Editing a nanobody against an Imm63 family immunity protein

The surface covered by this nanobody lay across several helices of an Imm63 family immunity protein from an unclassified Fictibacillus, and extended onto neighbouring strands and loops. It mixed aromatic and aliphatic side chains with charges of both signs.

Target sequence: MDKESLESIKKVVDHYAKLINVHTYHLTYGFSKDFAIPHIEVDETGYHYAIVERGVELKRLTTTDLNELLFAIFDGITYETALKYEVENRVENQDSRIISFKKQEELLGVINEKWRMKQELYHKEILKRSPYKRRTGNEGIS

Starting nanobody: EVQLVESGGGVVQPGGSLRLSCVASRILFYYSYLAWYRQTPGNQRDWLATILRFGTTDYADSVKGRFTVSRDNAKNTVYLQMNSLRPEDTALYYCRDEYLGYWGQGTLVTVSS

The two are predicted to dock like this:
């Protein structure tokens, strides 16, 4: 099965980023910028989503499935975007994840409804382990 | 899994300064969006400051101008620089991973004459 080139992947990423009005400044293709900025590689073994800081590889996802690669990319982009959105729209006495999880799920859903559903399930698993916490006031667990 | 360890608390006079540290002992620190909270006895934890992975910060009005949050990714550490401390700042200070919801154990700051 033929693999997509880095240039083709970049075009798809740029298209999706435009759909949700986000920048891709913190993503590079074919090389690492270090500083924990993710980058994309394509080689004989497949697609790679990798993160390097100070010469140490912190994460590497390898897949032959372009959809899995693209999800990893947009999970990271929408994570950053959603947390920035929450900070800018912060509600006192409310767990920040109420806004940030909803926003990330919405952004993913604009691109791919299966991505929204996958992230929603992951967020539910996080909340089972760490239920919502109040900042002050009335949200439940102290 | 993420472990968060706060340090740097202590006793300081009004008008003094302290720097708190929060060390994350995981390879995924770069994904962490860390925040500082504090808690006085009988009250809930109040948010103080947040720092995003690429440096965006925000502060509660009660500490804006006196507290500064920063991060050193090489040391997996977030700092809270607290200046012009007041008796009302006496509290147990926590760092928190704002995405996964994990808390550190806290470090005590006492501001008294």

Numbering ran sequentially along each chain, without an antibody scheme. All structures and outcomes here were computed, and remain plausible predictions that no measurement has checked.

At the start, the binder's CDR1 met target Ile51, Tyr79 and Leu83, and its CDR2 lay along the target helix from Glu80 to Val87. CDR3 reached target Asp95, Phe101 and the stretch from Gln119 to Ser130. Each variant was made from, and compared with, the best design so far, called the baseline.

Variant 1 combined Tyr33→Gln, Leu52→Pro, Phe54→Thr and Tyr99→Leu, which on this prediction would make binding far weaker. No reliable pose emerged, and the baseline stayed. The edits removed binder rings that had rested against target Leu83, Ile37 and Phe101, so lost packing was a plausible cause, though no single edit could be blamed.

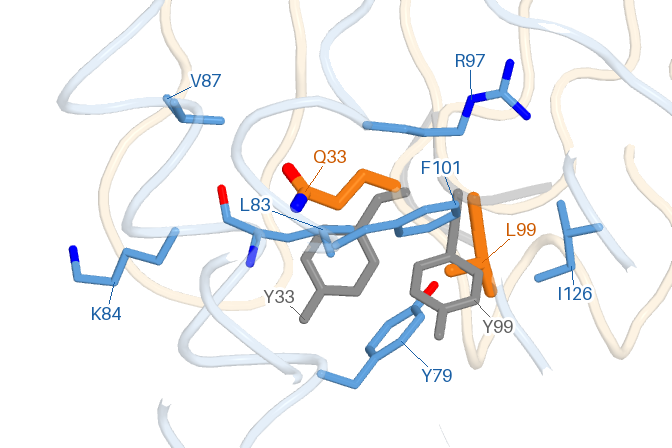
Tyr99→Leu and Tyr33→Gln laid onto the earlier pose near target Tyr79, Leu83 and Phe101, with old side chains gray, new ones orange and target residues blue. The close-ups each come from a single predicted structure, whose polar contacts are dashed; the text goes by what most predictions agree on, which may be fewer bonds.

Variant 2, with Tyr30→Val and Thr56→Asp, outperformed the baseline in predicted binding. Binder Tyr30 had leaned on target Ile51, whereas the smaller valine met target Ala36 and Leu58, perhaps a better nonpolar fit. Position 56 only grazed target Lys84 before and after, and binder Thr50 traded a hydrogen bond to target Arg90 for contact with Val87. Both edits were carried forward, their effects unseparated.

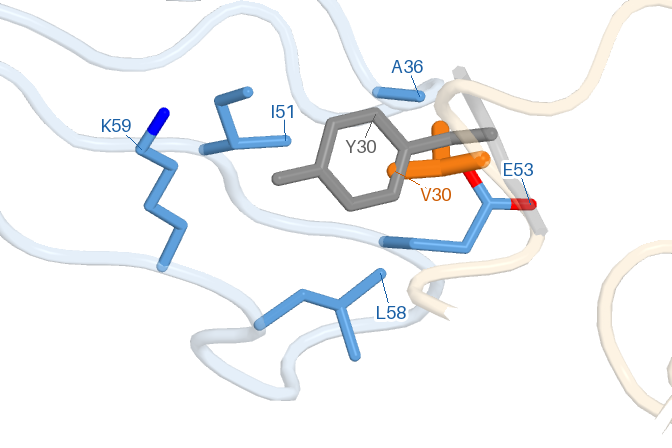
Tyr30→Val beside target Ala36, Ile51 and Leu58.

Once Phe54→Tyr was introduced in variant 3, the nanobody became a weaker binder in the model. The ring still met target His26 and Glu80 but lost Ile37. The added hydroxyl found no hydrogen bond to the target and may have displaced the ring from that nonpolar contact. Phenylalanine was retained.

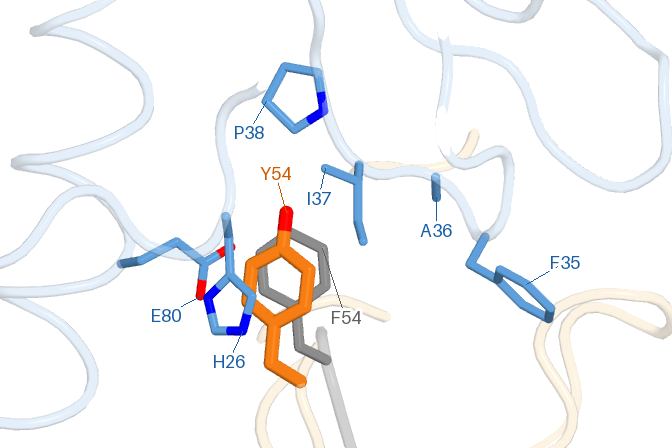
Phe54→Tyr among target His26, Ile37 and Glu80.

Following Leu28→Asp, Arg53→Lys, Glu98→Leu and Leu100→Tyr, variant 4 was predicted to bind far more strongly. Binder Asp28 replaced packing against target Leu58 and Lys59 with a salt bridge to Lys59, while position 53 remained marginal. Binder Glu98 had bonded to target Arg90 and Ser96 but sat near the like charge of Glu86. Leucine instead lay against target Leu83 and made a backbone hydrogen bond to Tyr79.

Binder Tyr100 preserved the backbone bonds to target Arg97 and Ser130 and the contact with Ile126, adding a hydrogen bond to Tyr122. Binder Phe29 also settled onto target Ala36, Ile51 and Leu58 as Val30 and Tyr31 left that patch. Relief of repulsion, new polar bonds and better packing could all have contributed. The whole set entered the baseline.

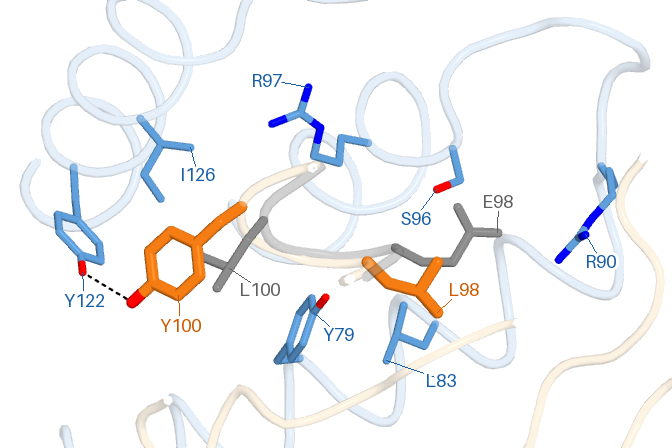
Leu100→Tyr and Glu98→Leu with target Tyr79, Leu83, Arg90 and Tyr122.

Per the model, binding after Val30→Met and Tyr99→His in variant 5 moved sharply downward. Binder Met30 kept target Lys59 and added Tyr49. Binder His99 still touched target Tyr79, Tyr122 and Ile126, but lost Phe101 and the hydrogen bonds to Gln119 and His123. The smaller ring probably fell short of filling this pocket, although the pairing left that unproven. Neither edit was kept.

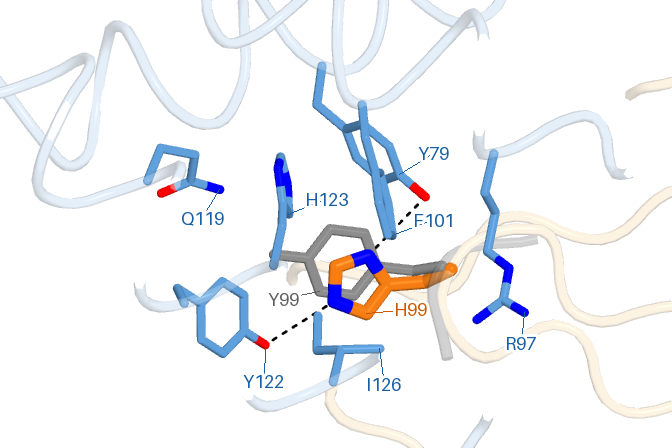
Tyr99→His among target Tyr79, Phe101, Gln119 and His123.

Variant 6 carried Tyr33→Arg, Leu98→Pro, Tyr99→Leu and Tyr102→Phe, which were predicted to weaken binding greatly. The binder could not be placed with confidence, and the set was dropped. Its Tyr33, Leu98 and Tyr99 had all engaged target Tyr79, and proline, lacking an amide hydrogen, might have disturbed the backbone bonding there.

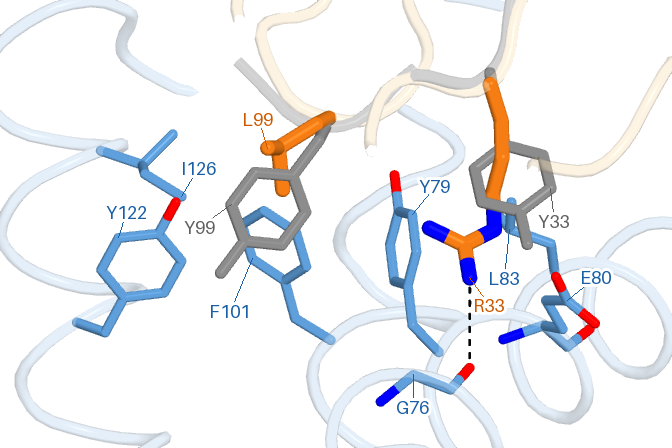
Tyr99→Leu and Tyr33→Arg near target Tyr79, Glu80 and Phe101.

Variant 7, Tyr31→Leu, underperformed the baseline in computed binding and was set aside. The tyrosine had hydrogen-bonded to target Asp75 and nestled against Tyr79 and Tyr122, while leucine touched target Lys59 instead. Binder Phe29 also lost its nonpolar patch, suggesting that the ring and hydroxyl of Tyr31 helped hold CDR1 in position.

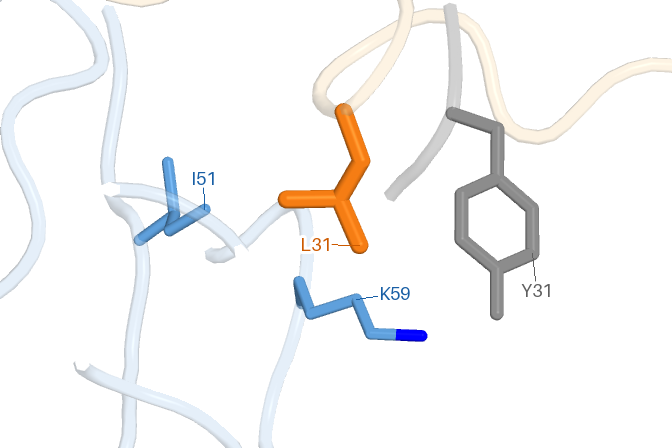
Tyr31→Leu near target Ile51 and Lys59, with the old binder laid onto the new pose.

With Tyr31→His, Tyr33→Ile, Asp56→Thr and Tyr100→His, variant 8 became a much weaker binder by prediction and was discarded. It gave no dependable pose to inspect. In the baseline, these tyrosines had hydrogen-bonded to target Asp75, Glu80 and Tyr122, and binder Asp56 had paired with target Lys84, so much of the polar network was at risk together.

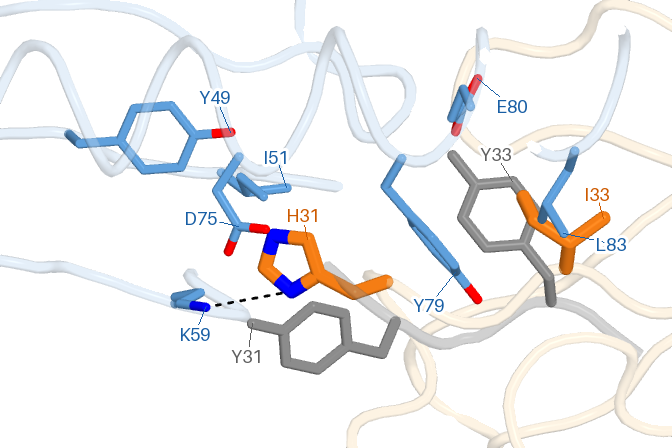
Tyr31→His and Tyr33→Ile with target Asp75, Tyr79, Glu80 and Leu83.

Following Leu98→Lys and Tyr99→Arg, variant 9 was expected to bind far more weakly. The pose shifted. Binder Lys98 still touched target Leu83 but brought a positive charge near Arg90. Binder Arg99 reached target Tyr79, Phe101 and Ile126 but lost Gln119, Tyr122 and His123. Repulsion and a poorer pocket fit were both plausible, and the baseline stood.

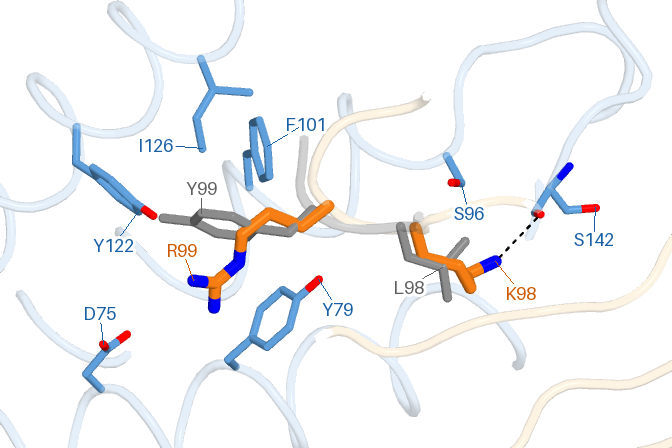
Tyr99→Arg and Leu98→Lys near target Tyr79, Phe101, Tyr122 and Ser142.

Modelled binding after Tyr33→Thr, Lys53→His, Asp56→Asn and Tyr99→Arg in variant 10 fell steeply, and the edits were dropped. Without a trustworthy pose, the cause could only be inferred. The binder had given up rings that met target Tyr79, along with the charge that paired with target Lys84.

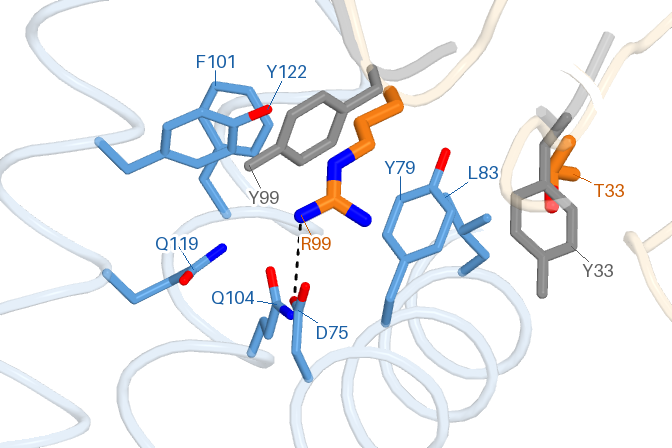
Tyr99→Arg and Tyr33→Thr beside target Tyr79, Leu83 and Phe101.

In variant 11, Asp28→Ser, Tyr31→Leu, Leu52→Phe and Tyr99→Leu would, on this prediction, make binding far weaker. The complex had no convincing arrangement, and nothing was kept. Serine could not sustain the salt bridge to target Lys59, nor could the leucines supply the side-chain hydrogen bonds to target Asp75, Gln119 and His123.

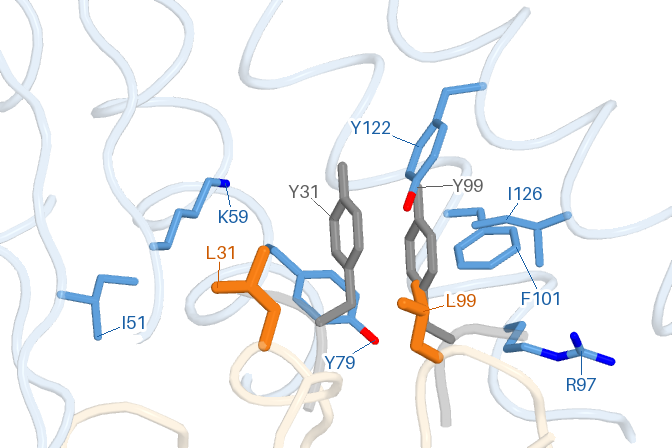
Tyr99→Leu and Tyr31→Leu with target Lys59, Tyr79 and Tyr122.

Variant 12, with Phe29→Ile, Leu52→Gly, Arg96→Lys and Tyr100→His, fell far short of the baseline in predicted binding and was not retained. Its placement was too uncertain to explain the result. Glycine removed a side chain that had covered target Glu80, Leu83 and Lys84, and lysine may not have reproduced arginine's bonds to target Asp95 and Ser96.

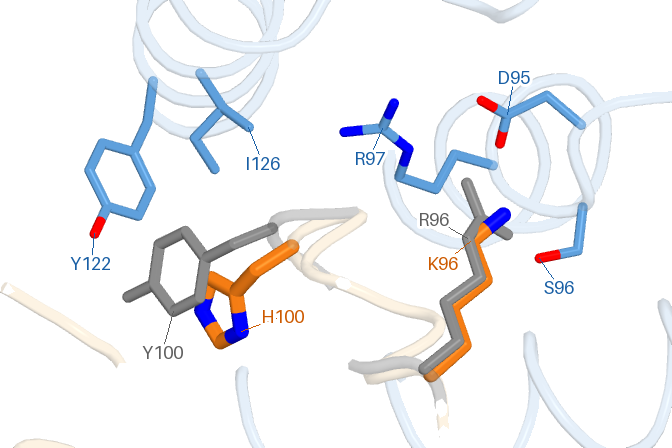
Tyr100→His and Arg96→Lys laid onto the earlier pose near target Asp95, Ser96 and Tyr122.

Once Tyr33→Ala was introduced in variant 13, the modelled nanobody became a far weaker binder. Alanine kept target Leu83 but lost Tyr79 and both the packing and hydrogen bond with Glu80. Binder Tyr99 also lost its backbone bond to target Tyr79. This single edit suggested that Tyr33 both gripped the helix and supported its neighbours, and the tyrosine stayed.

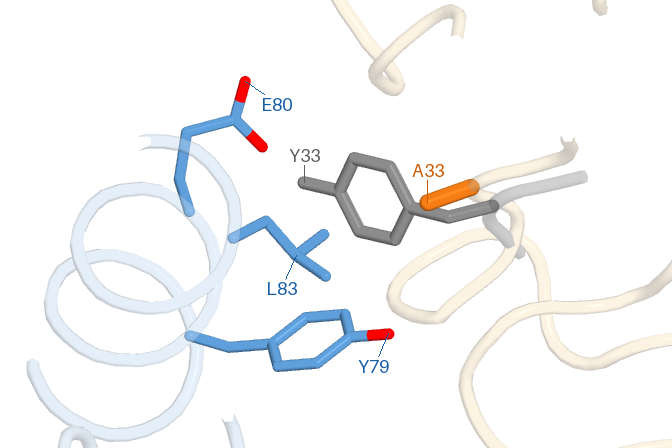
Tyr33→Ala against target Tyr79, Glu80 and Leu83.

Following Leu52→Arg, variant 14 was predicted to bind more weakly. Arginine gained a salt bridge to target Glu80, but leucine's packing against target Lys84 gave way to a close approach of like charges. Binder Phe29 also left its patch. These costs apparently outweighed the new ion pair, so leucine remained.

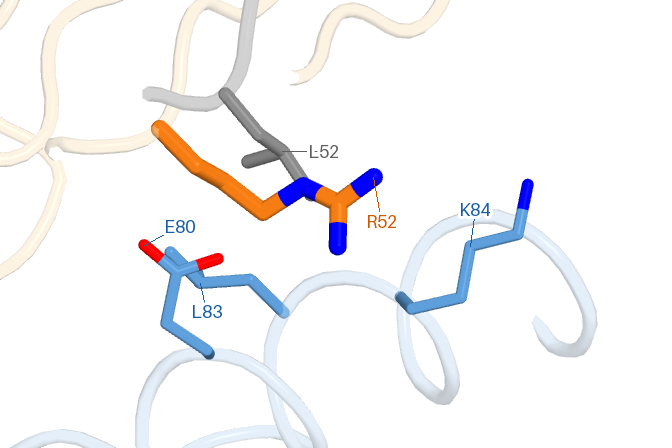
Leu52→Arg beside target Glu80, Leu83 and Lys84.

Per the model, binding after Ser32→Leu in variant 15 moved upward, and the edit joined the baseline. Neither residue touched the target consistently, so contacts did not explain the gain. An effect on loop shape between binder Tyr31 and Tyr33 was possible.

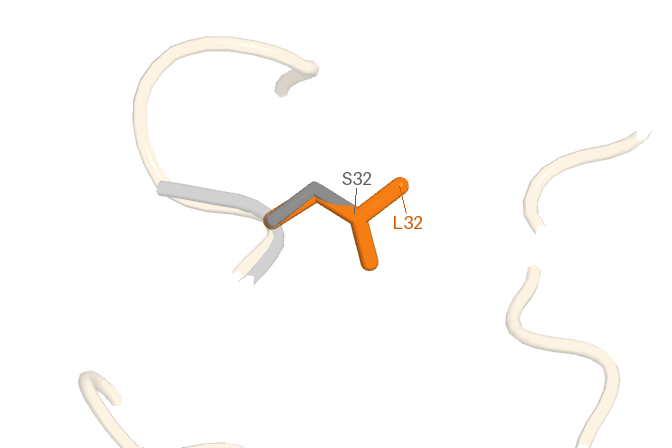
Ser32→Leu, with no target residue near enough to be drawn.

Variant 16 combined Val30→Asp, Tyr31→Asp, Tyr33→Thr and Tyr99→His, which were computed to make binding much weaker. Binder Asp30 gained a salt bridge to target Lys59. However, binder Asp31 had no lasting contact, Thr33 kept only target Leu83, and His99 lost target Phe101, Gln119, His123 and Ile126. The added ion pair seemed a poor exchange for so much aromatic packing, and the baseline held.

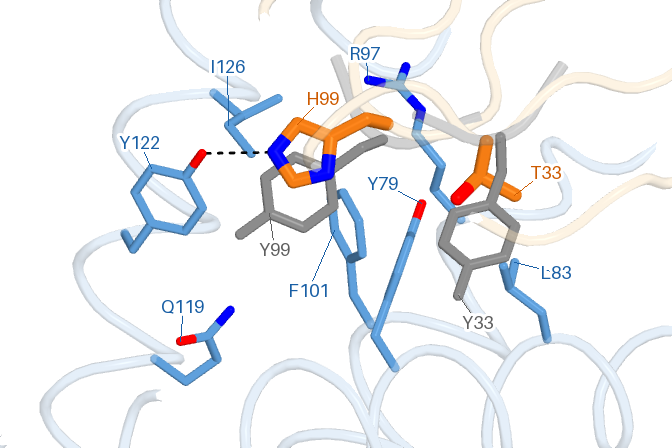
Tyr99→His and Tyr33→Thr among target Tyr79, Leu83, Phe101 and Tyr122.

Variant 17, with Phe29→Lys, Tyr31→Arg, Phe54→His and Tyr100→Thr, trailed the baseline by a wide margin in predicted binding. Binder Arg31 paired with target Asp75 but lost Tyr79 and Tyr122, while binder Lys29 and His54 merely brushed the surface. Binder Thr100 kept only its backbone bonds. Loss of nonpolar contact was the likely common thread, and none of the edits was adopted.

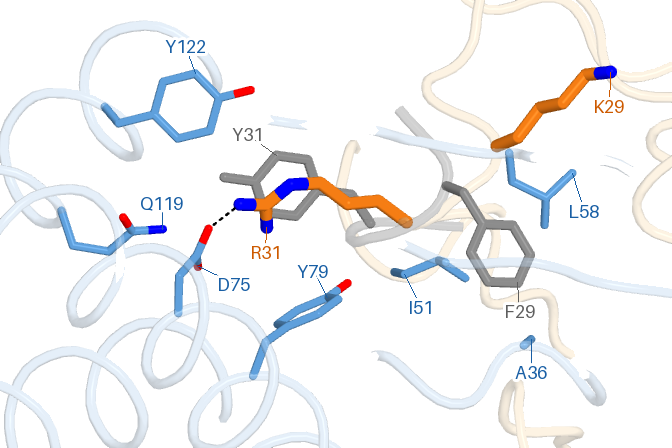
Tyr31→Arg and Phe29→Lys with target Ile51, Leu58, Asp75 and Tyr79.

With Tyr31→Gly and Phe54→Ser, variant 18 became a far weaker binder in the model and was dropped. Binder Gly31 made no stable contact, and Phe29 slipped from its patch, as it had with Tyr31→Leu. Binder Ser54 hydrogen-bonded to target Glu80 in place of covering His26, Ala36 and Ile37. The new polar bonds apparently could not make up for the missing rings.

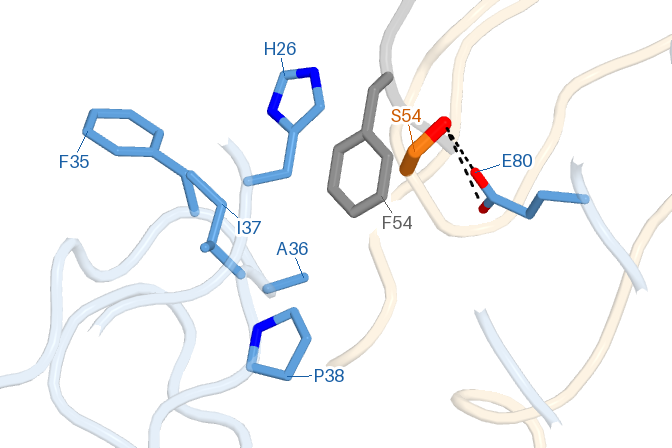
Phe54→Ser near target His26, Ala36, Ile37 and Glu80.

The best design overall was variant 15, predicted to bind far more strongly than the start, with a confidently modelled interface. It carried Leu28→Asp, Tyr30→Val, Ser32→Leu, Arg53→Lys, Thr56→Asp, Glu98→Leu and Leu100→Tyr.

Final nanobody: EVQLVESGGGVVQPGGSLRLSCVASRIDFVYLYLAWYRQTPGNQRDWLATILKFGDTDYADSVKGRFTVSRDNAKNTVYLQMNSLRPEDTALYYCRDLYYGYWGQGTLVTVSS

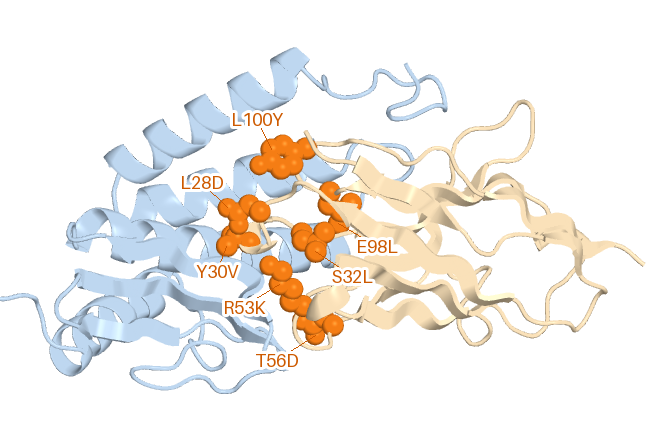
The whole final complex, with the target pale blue, the binder pale orange and side chains that differ from the start as orange spheres.

Taken together, the predictions favored binder tyrosines around target Tyr79, each combining packing with a hydrogen bond: Tyr31 to target Asp75, Tyr33 to target Glu80, Tyr99 to target Gln119 and Tyr100 to target Tyr122. Single edits supported positions 31 and 33. Every variant lacking Tyr99 fared far worse, though each carried other edits too.

Around this core, the predictions favored nonpolar binder side chains: Phe29 on target Ala36, Ile51 and Leu58, Phe54 on target His26 and Ile37, and Leu52 and Leu98 on target Leu83. Leucine was also preferred at binder position 32, for no visible reason. The best design paired binder Asp28, Asp56 and Arg96 with target Lys59, Lys84 and Asp95 respectively, although none was tested alone.

The predictions argued against shrinking the interface rings, adding a hydroxyl at binder position 54, or placing positive charge near target Lys84 and possibly Arg90. New salt bridges did not rescue variants that gave up aromatic packing.